The starting design is an antibody Fv, with heavy (HC) and light (LC) variable domains, modelled against an X8 domain-containing protein from a flowering plant (Magnoliopsida).

Target sequence, which may be one domain of the protein: MANKAALALPLWLLLLSFTSETLLMVHGQEQKTWCVAKPSTEAAALQGILDYACSQVDCSIMEKGCPCSLPDNLINRASIAMNLYYQANGRNRWNCIFRNSALVVVTDPSYGKCIYA

Starting design: VH: QVQLVESGGGVVRPGRSLRLSCAASGFTFSDYDMNWVRQAPGKGLEWVAYIDSLGNSKYYRDSVKGRFTISRDDSKNTLYLQMNSLRTEDTAVYYCARTPTTPWRPSPNDLAMDVWGLGTTVTVSS VL: DIVMTQSPLSLSVTPGEPASISCRSSQSPDPDVLEFYVDWYLQKPGHSPQLLIYLDDFRASGVPDRFSGSGSGTEYTLKISRVEAEDVGVYYCMQNSDPPYTFGQGTKLEIK

This is the structural model for those sequences.
């Protein structure tokens, strides 16, 4: 039960503060949420979101052969990308706005072997 | 200085048409979504219509759907509201308001109307 | 349409005292969809409305830190920690999550 966040290990904790697991500890015990594309979002918007989000975060999970590479359609790719961005920025409410093209959801949108971050 | 100036208001009989204009200056008009909001005499604010910065998405309050058309001409830095089949309940001061948007970067104020015009008065009476 | 209901509709405050205005939405969003965005506007007498608070709790440029917003779900609140004479006017909440976008009825703030 002693959480690995013990204050006696500052250097190790500082290094871990840059991982997804440490970020979750900093954000506390809130209900997990995800950011997904609205079904009605136009292709130009989805492409813009995908390009922007993947310029800011690591989108390698969608590379060929990776768990989120399929289905290879724009709305699926944009949804995964916007969620990666949203999670990387601490799930702040505004990190899912994307010009009103996205939804914050409480149901895990993962499918098959593609686990949303 | 950032400024929005409405024009085209007036007094008309029910069933007639008016076209409102909103002239923008002091900012890059094409970077903003635009709204029309109205306020009947002695009443509160009522959102009327929205158009995105690309002109692709338009939304209207139900009471004006089919009668009002929002449009924009970015070459003239001007927002328009074409109001057809006017009714007495359309009597109001009409404001235009901008909403900041950035290319696909989420921002806390992307949906907020941060600058409003001075308003133009529309009176629909028999 | 989502109805935004403000309370109180009128408020008379002694200068230097706090004020609080609430805004309630008529509908929760889809239970799977969490976020609902509320802005606050101030319309001073004889003027156009001006943005005060956006995205529930961010202050617009030039807005003093005595103004604060909070809320979640269907309940949203604007607080003024110390009311000043310049704060007189009508305060409106607005939801801008689901078209058609809707304002509350307004709360008139006056100085005693």
């Amino acid at each position: 039960m002693a959480n690995k966040a013990a204050l006696a290990l500052p250097l190790w904790l500082l290094l871990l503060s840059f991982t997804s697991e440490t970020l979750l500890m900093v954000h506390g015990q809130e209900q997990k949420t995800w950011c997904v594309a609205k079904p009605s979002t136009e292709a130009a918007a989805l492409q813009g979101i995908l390009d922007y989000a993947c310029s800011q975060v690591d989108c390698s999970i969608m590379e060929k052969g990776c768990p989120c590479s399929l289905p290879d359609n724009l709305i699926n790719r944009a949804s995964i990308a916007m969620n990666l961005y949203y999670q990387a920025n601490g799930r702040n409410r505004w990190n899912c706005i994307f010009r009103n093209s996205a939804l914050v959801v409480v149901t895990d949108p993962s499918y098959g072997k593609c686990i949303y971050a | 200085q950032v400024q929005l100036v409405e024009s085209g208001g007036g007094v008309v009989r029910p069933g007639r048409s008016l076209r409102l204009s909103c002239a923008a200056s002091g900012f890059t008009f094409s970077d903003y979504d635009m709204n029309w909001v109205r306020q009947a005499p002695g009443k509160g604010l009522e959102w009327v219509a929205y158009i995105d910065s690309l002109g692709n998405s338009k939304y209207y309050r139900d009471s004006v759907k089919g009668r009002f058309t929002i449009s924009r001409d970015d070459s003239k830095n001007t927002l328009y509201l074409q109001m057809n089949s006017l009714r007495t309940e359309d009597t109001a001061v009409y404001y235009c308001a901008r909403t900041p948007t950035t290319p696909w970067r989420p921002s806390p104020n992307d949906l907020a109307m941060d600058v409003w015009g001075l308003g133009t008065t529309v009176t629909v009476s028999s | 349409d989502i109805v935004m209901t403000q309370s109180p509709l009128s408020l008379s405050v002694t200068p230097g005292e706090p004020a609080s205005i609430s805004c309630r939405s008529s509908q929760s969003p889809d239970p799977d969809v969490l976020e609902f965005y509320v802005d606050w506007y101030l319309q001073k007498p004889g003027h156009s409305p001006q943005l005060l608070i956006y995205l529930d709790d961010f202050r617009a440029s030039g807005v003093p830190d005595r103004f604060s917003g909070s809320g979640s779900g269907t309940e949203y609140t604007l607080k003024i920690s110390r009311v000043e004479a310049e704060d007189v006017g009508v305060y409106y909440c607005m939801q801008n999550s689901d078209p058609p976008y809707t304002f509350g009825q307004g709360t008139k703030l006056e100085i005693k």

Every structure and binding outcome here is computed, with no measurement behind it. Residues are numbered sequentially along each chain, not by an antibody scheme.

The Fv sits over the target loop running from Arg93 to Asn100. Target Arg99 forms a salt bridge with HC Asp33 and hydrogen bonds with HC Ser53 and Thr101, while target Arg93 pairs with LC Asp57. CDR-H3 covers the loop's hydrophobic residues and reaches a neighbouring helix. CDR-L1 runs beside the target strand from Ala102 to Val105.

The first variant, HC p.Trp104Tyr in CDR-H3, scores about level with the start. Tryptophan lies against target Ala45, Gly48, Ile49 and Tyr52 on the helix, as well as Arg99. The smaller tyrosine keeps only Gly48 and Ile49, while the backbone of LC Asn96 gains a hydrogen bond to target Asn100. That gain may offset the lost packing. The start remains the working design.

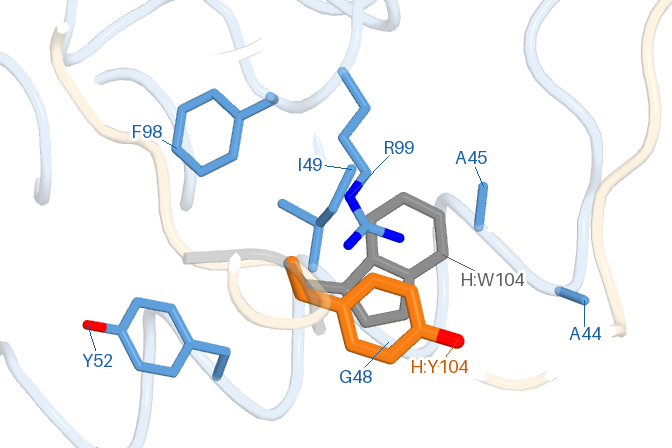
HC p.Trp104Tyr, with the old side chain gray, the new one orange and target residues, including Gly48, Ile49 and Tyr52, blue. Each close-up shows one of several predicted models, with close polar atoms joined by dashes; only those that persist from model to model count as bonds in the text.

With LC p.Leu34Glu in CDR-L1, computed binding goes down. Leucine pairs its backbone with that of target Val104 and rests against Val104 and Val106. The glutamate variant cannot be placed reliably, so its contacts are unknown. A charge is probably a poor match for these valines, and leucine stays.

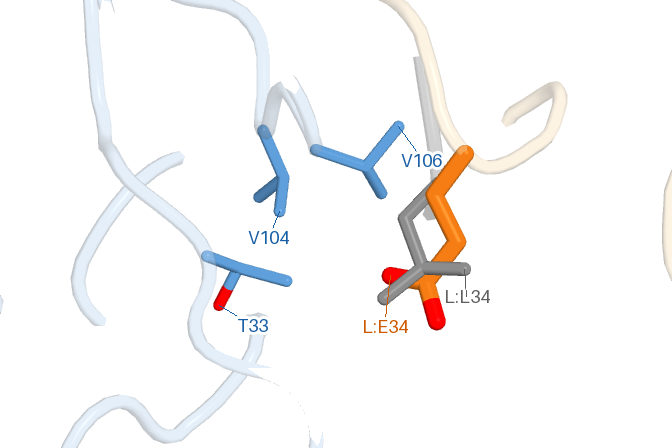
LC p.Leu34Glu, shown with target Thr33, Val104 and Val106.

LC p.Leu55Met in CDR-L2 leaves predicted binding essentially unchanged. Both residues hydrogen-bond through their backbone to target Arg93 and touch Trp94. The longer, more flexible methionine also packs against Arg93 and Ile97, but the wider contact brings no clear benefit, and the edit is not kept.

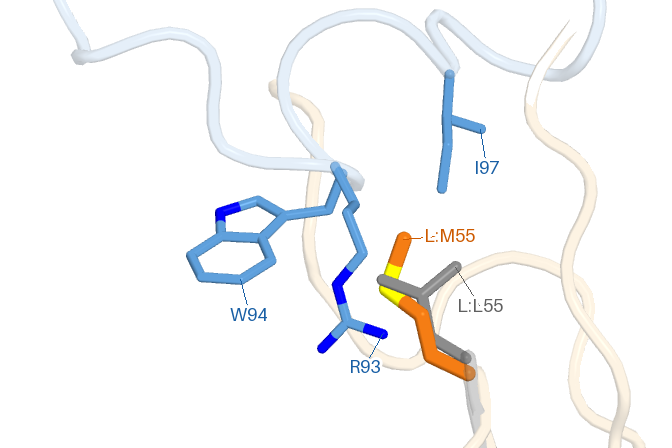
LC p.Leu55Met beside target Arg93, Trp94 and Ile97.

HC p.Ser107Asp in CDR-H3 scores on a par with the working design. Serine and aspartate alike only graze target Trp94 and Ile97, so the new charge seems to have little to interact with. Serine is retained.

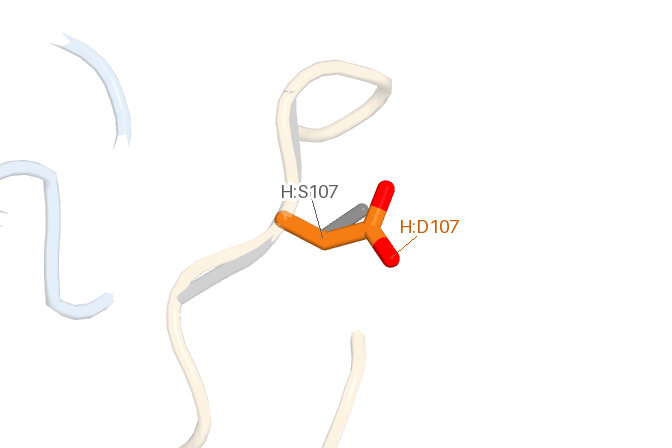
HC p.Ser107Asp, with no target residue near enough to be drawn.

With LC p.Glu35Asn in CDR-L1, the modelled interaction gets much stronger. Glutamate merely leans on target Arg93 and Val104, without forming a salt bridge. Asparagine hydrogen-bonds to the backbone of target Ala102 and Val104 and packs against Leu103 and Val104. Its short amide can both donate and accept hydrogen bonds, which likely suits the exposed backbone of a strand.

Elsewhere, HC Ser57 gains a hydrogen bond to target Glu42, the LC Asn96 backbone gains one to target Asn100, and LC Asp32 settles against target Val106. This variant becomes the working design.

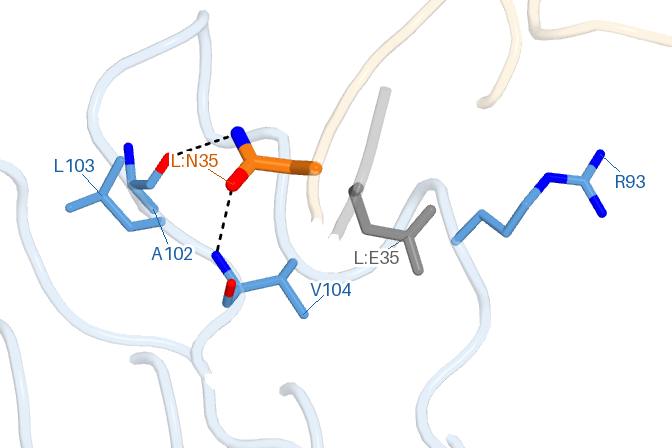
LC p.Glu35Asn with target Arg93, Ala102, Leu103 and Val104.

HC p.Gly55Ile in CDR-H2 gives a better predicted binder. Glycine has no consistent contact with the target, whereas isoleucine reaches Ala44 and Ala45 on the target helix. Small alanines plausibly leave room for a bulky hydrophobic partner.

Nearby changes may contribute too: HC Asp52 now forms a salt bridge with target Arg99, and HC Leu54 lies against the same arginine. Meanwhile, LC Asp32 shifts its packing from target Val106 to Thr107. The edit is carried forward alongside LC Asn35.

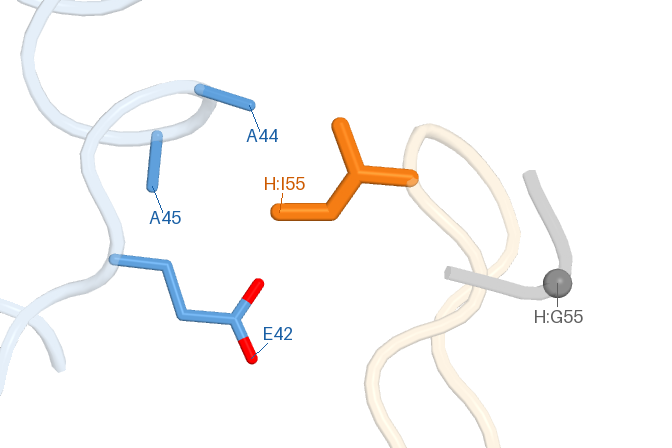
HC p.Gly55Ile near target Glu42, Ala44 and Ala45, with the previous binder overlaid on the new pose.

HC p.Pro106Ala in CDR-H3 scores below the working design. Proline nestles against target Tyr85, Asn95 and Phe98, and alanine keeps only Asn95. LC Leu55 also trades its contact with target Trp94 for Ile97. Losing the ring probably costs both packing surface and loop rigidity, so proline stays.

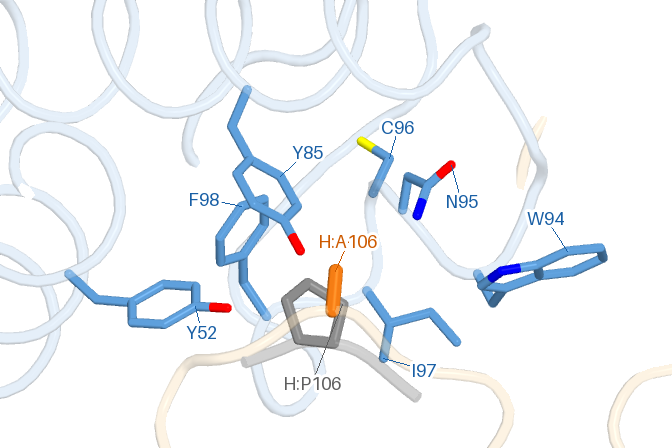
HC p.Pro106Ala among target residues including Tyr85, Asn95 and Phe98.

Computed binding holds steady with LC p.Asp32Ser in CDR-L1. Aspartate touches target Thr107 and hydrogen-bonds to its side chain and backbone. Serine gives all that up but preserves the main-chain hydrogen bond with target Val106, suggesting that the Thr107 contacts add little. The working design is unchanged.

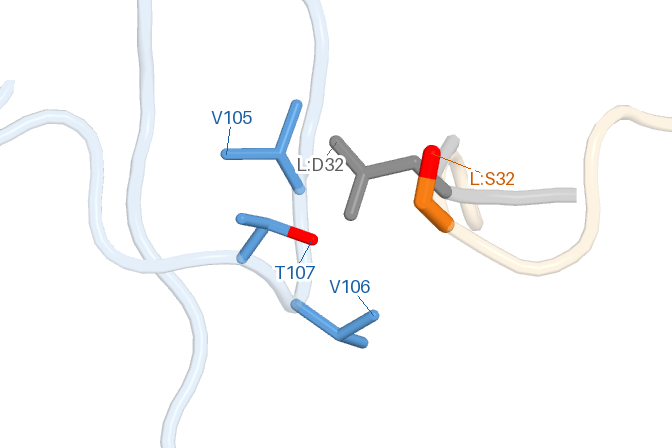
LC p.Asp32Ser alongside target Val105, Val106 and Thr107.

HC p.Asp110Ala in CDR-H3 is about equal by the score. Aspartate rests on target Ile97, which alanine only brushes. The carboxylate has no salt bridge or hydrogen bond with the target to lose, which may explain the tolerance. The edit is not taken up.

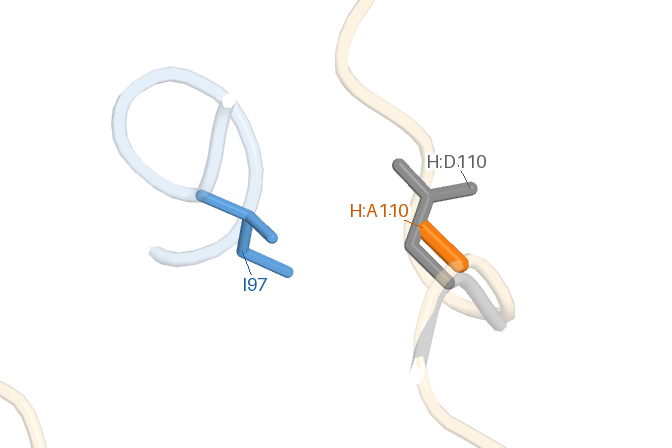
HC p.Asp110Ala next to target Ile97.

With LC p.Asn35Trp, the modelled interaction gets weaker. Tryptophan lies against target Arg93 and Val104, giving up the Leu103 contact and the hydrogen bonds to the Ala102 and Val104 backbone. LC Tyr37 gains a hydrogen bond to the backbone of target Arg93, but neither this nor the large ring appears to replace what the amide supplies. Asparagine stays.

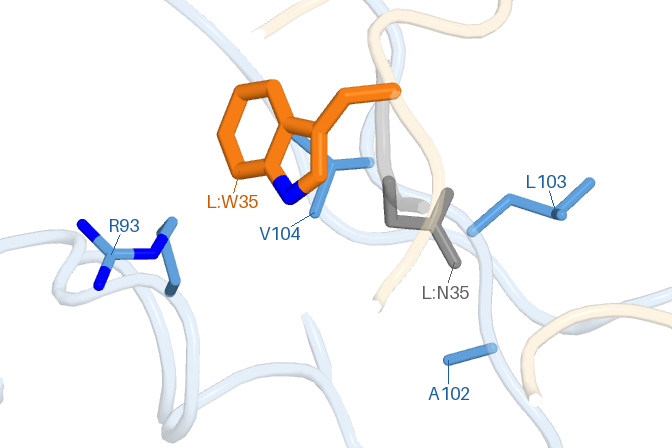
LC p.Asn35Trp with target Arg93 and Ala102 to Val104.

LC p.Asp32Tyr makes no appreciable difference to predicted binding. Tyrosine loses the contacts with target Thr107 and leans on Val106, while the main-chain hydrogen bond to Val106 persists. Aspartate, serine and tyrosine all share that bond, so this position seems to work mainly through its backbone. The working design keeps aspartate.

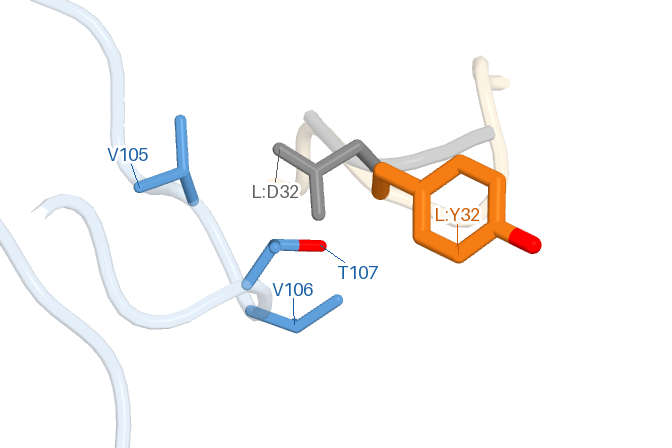
LC p.Asp32Tyr beside target Val105, Val106 and Thr107.

LC p.Asn35Ser is a far poorer predicted binder. Serine hydrogen-bonds to target Arg93 and retains none of asparagine's contacts with Ala102, Leu103 and Val104. LC Asp32 also loses its bond to the backbone of target Thr107. Being small and polar is apparently not enough. Glutamate, tryptophan and serine all contact Arg93 and miss the hydrogen bonds to the strand, which points to the reach and geometry of asparagine's amide. The edit is dropped.

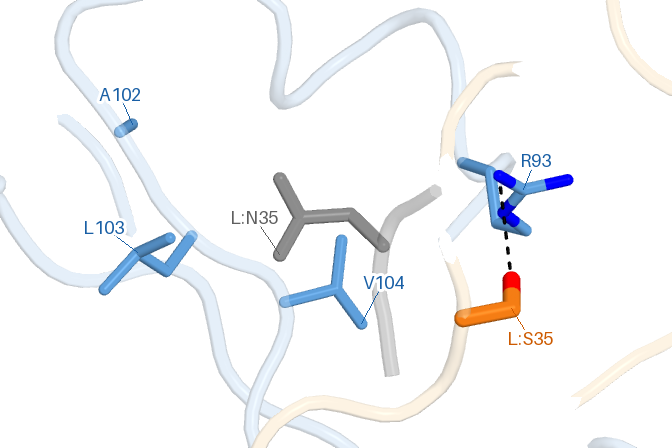
LC p.Asn35Ser, shown with target Arg93, Ala102, Leu103 and Val104.

HC p.Pro106Val is inferior by the score. Valine keeps target Asn95 and Phe98 and adds Trp94 and Ile97, but it misses Tyr85, and LC Tyr37 loses its contact with target Ile97. Alanine and valine both lack the Tyr85 contact and proline's constrained backbone, so either feature could matter more than hydrophobic bulk. Proline is retained.

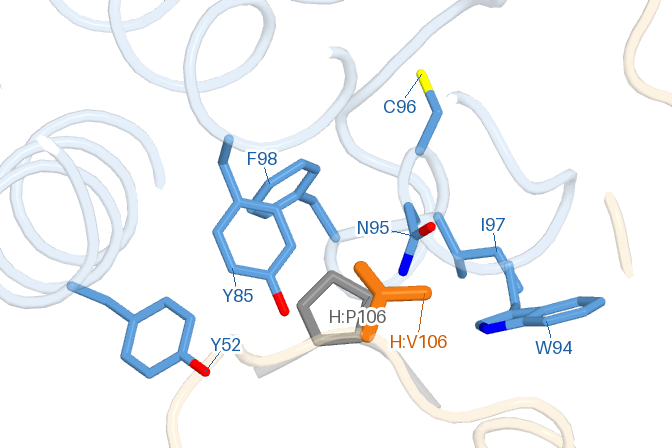
HC p.Pro106Val among target residues including Tyr85, Trp94, Asn95, Ile97 and Phe98.

Computed binding goes up with HC p.Pro103Gly in CDR-H3. Proline makes no lasting contact with the target here, whereas the glycine backbone hydrogen-bonds to target Arg99. Glycine's flexibility may let the loop turn its main chain toward the arginine. The edit joins the working design.

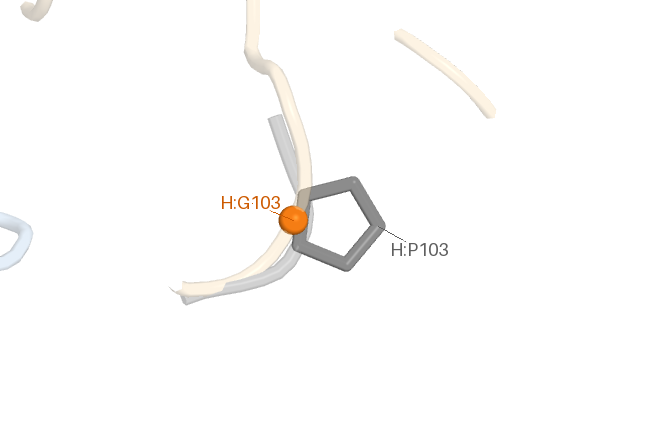
HC p.Pro103Gly, with no target residue within drawing distance.

The best design of the series is therefore LC p.Glu35Asn + HC p.Gly55Ile + HC p.Pro103Gly. It scores far above the start, and its interface is predicted with confidence.

Final design: VH: QVQLVESGGGVVRPGRSLRLSCAASGFTFSDYDMNWVRQAPGKGLEWVAYIDSLINSKYYRDSVKGRFTISRDDSKNTLYLQMNSLRTEDTAVYYCARTPTTGWRPSPNDLAMDVWGLGTTVTVSS VL: DIVMTQSPLSLSVTPGEPASISCRSSQSPDPDVLNFYVDWYLQKPGHSPQLLIYLDDFRASGVPDRFSGSGSGTEYTLKISRVEAEDVGVYYCMQNSDPPYTFGQGTKLEIK

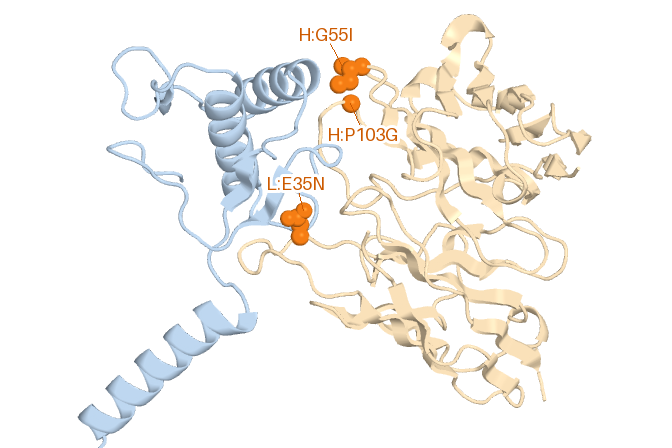
The whole final complex, with the target pale blue, the binder pale orange and the side chains that differ from the start as orange spheres.

For this target, the predictions favor a binder that engages the strand, the central loop and the helix together. Along the strand, they most clearly favor asparagine at LC 35, bonded to the backbone of target Ala102 and Val104, next to a hydrophobic leucine at LC 34. At the loop, they favor proline at HC 106 against target Tyr85 and Phe98, but glycine at HC 103 for a backbone bond to target Arg99. The best model also pairs target Arg99 with HC Asp33 and Asp52, and target Arg93 with LC Asp57, though no variant tests those aspartates. On the helix, isoleucine at HC 55 is preferred to glycine, and either tryptophan or tyrosine serves at HC 104.

The edits tried at LC 32, LC 55, HC 107 and HC 110 hardly move predicted binding. What the predictions advise against is glutamate at LC 34, alanine or valine in place of HC Pro106, and trading the LC Asn35 amide for an acid, a bulky ring or a short hydroxyl side chain.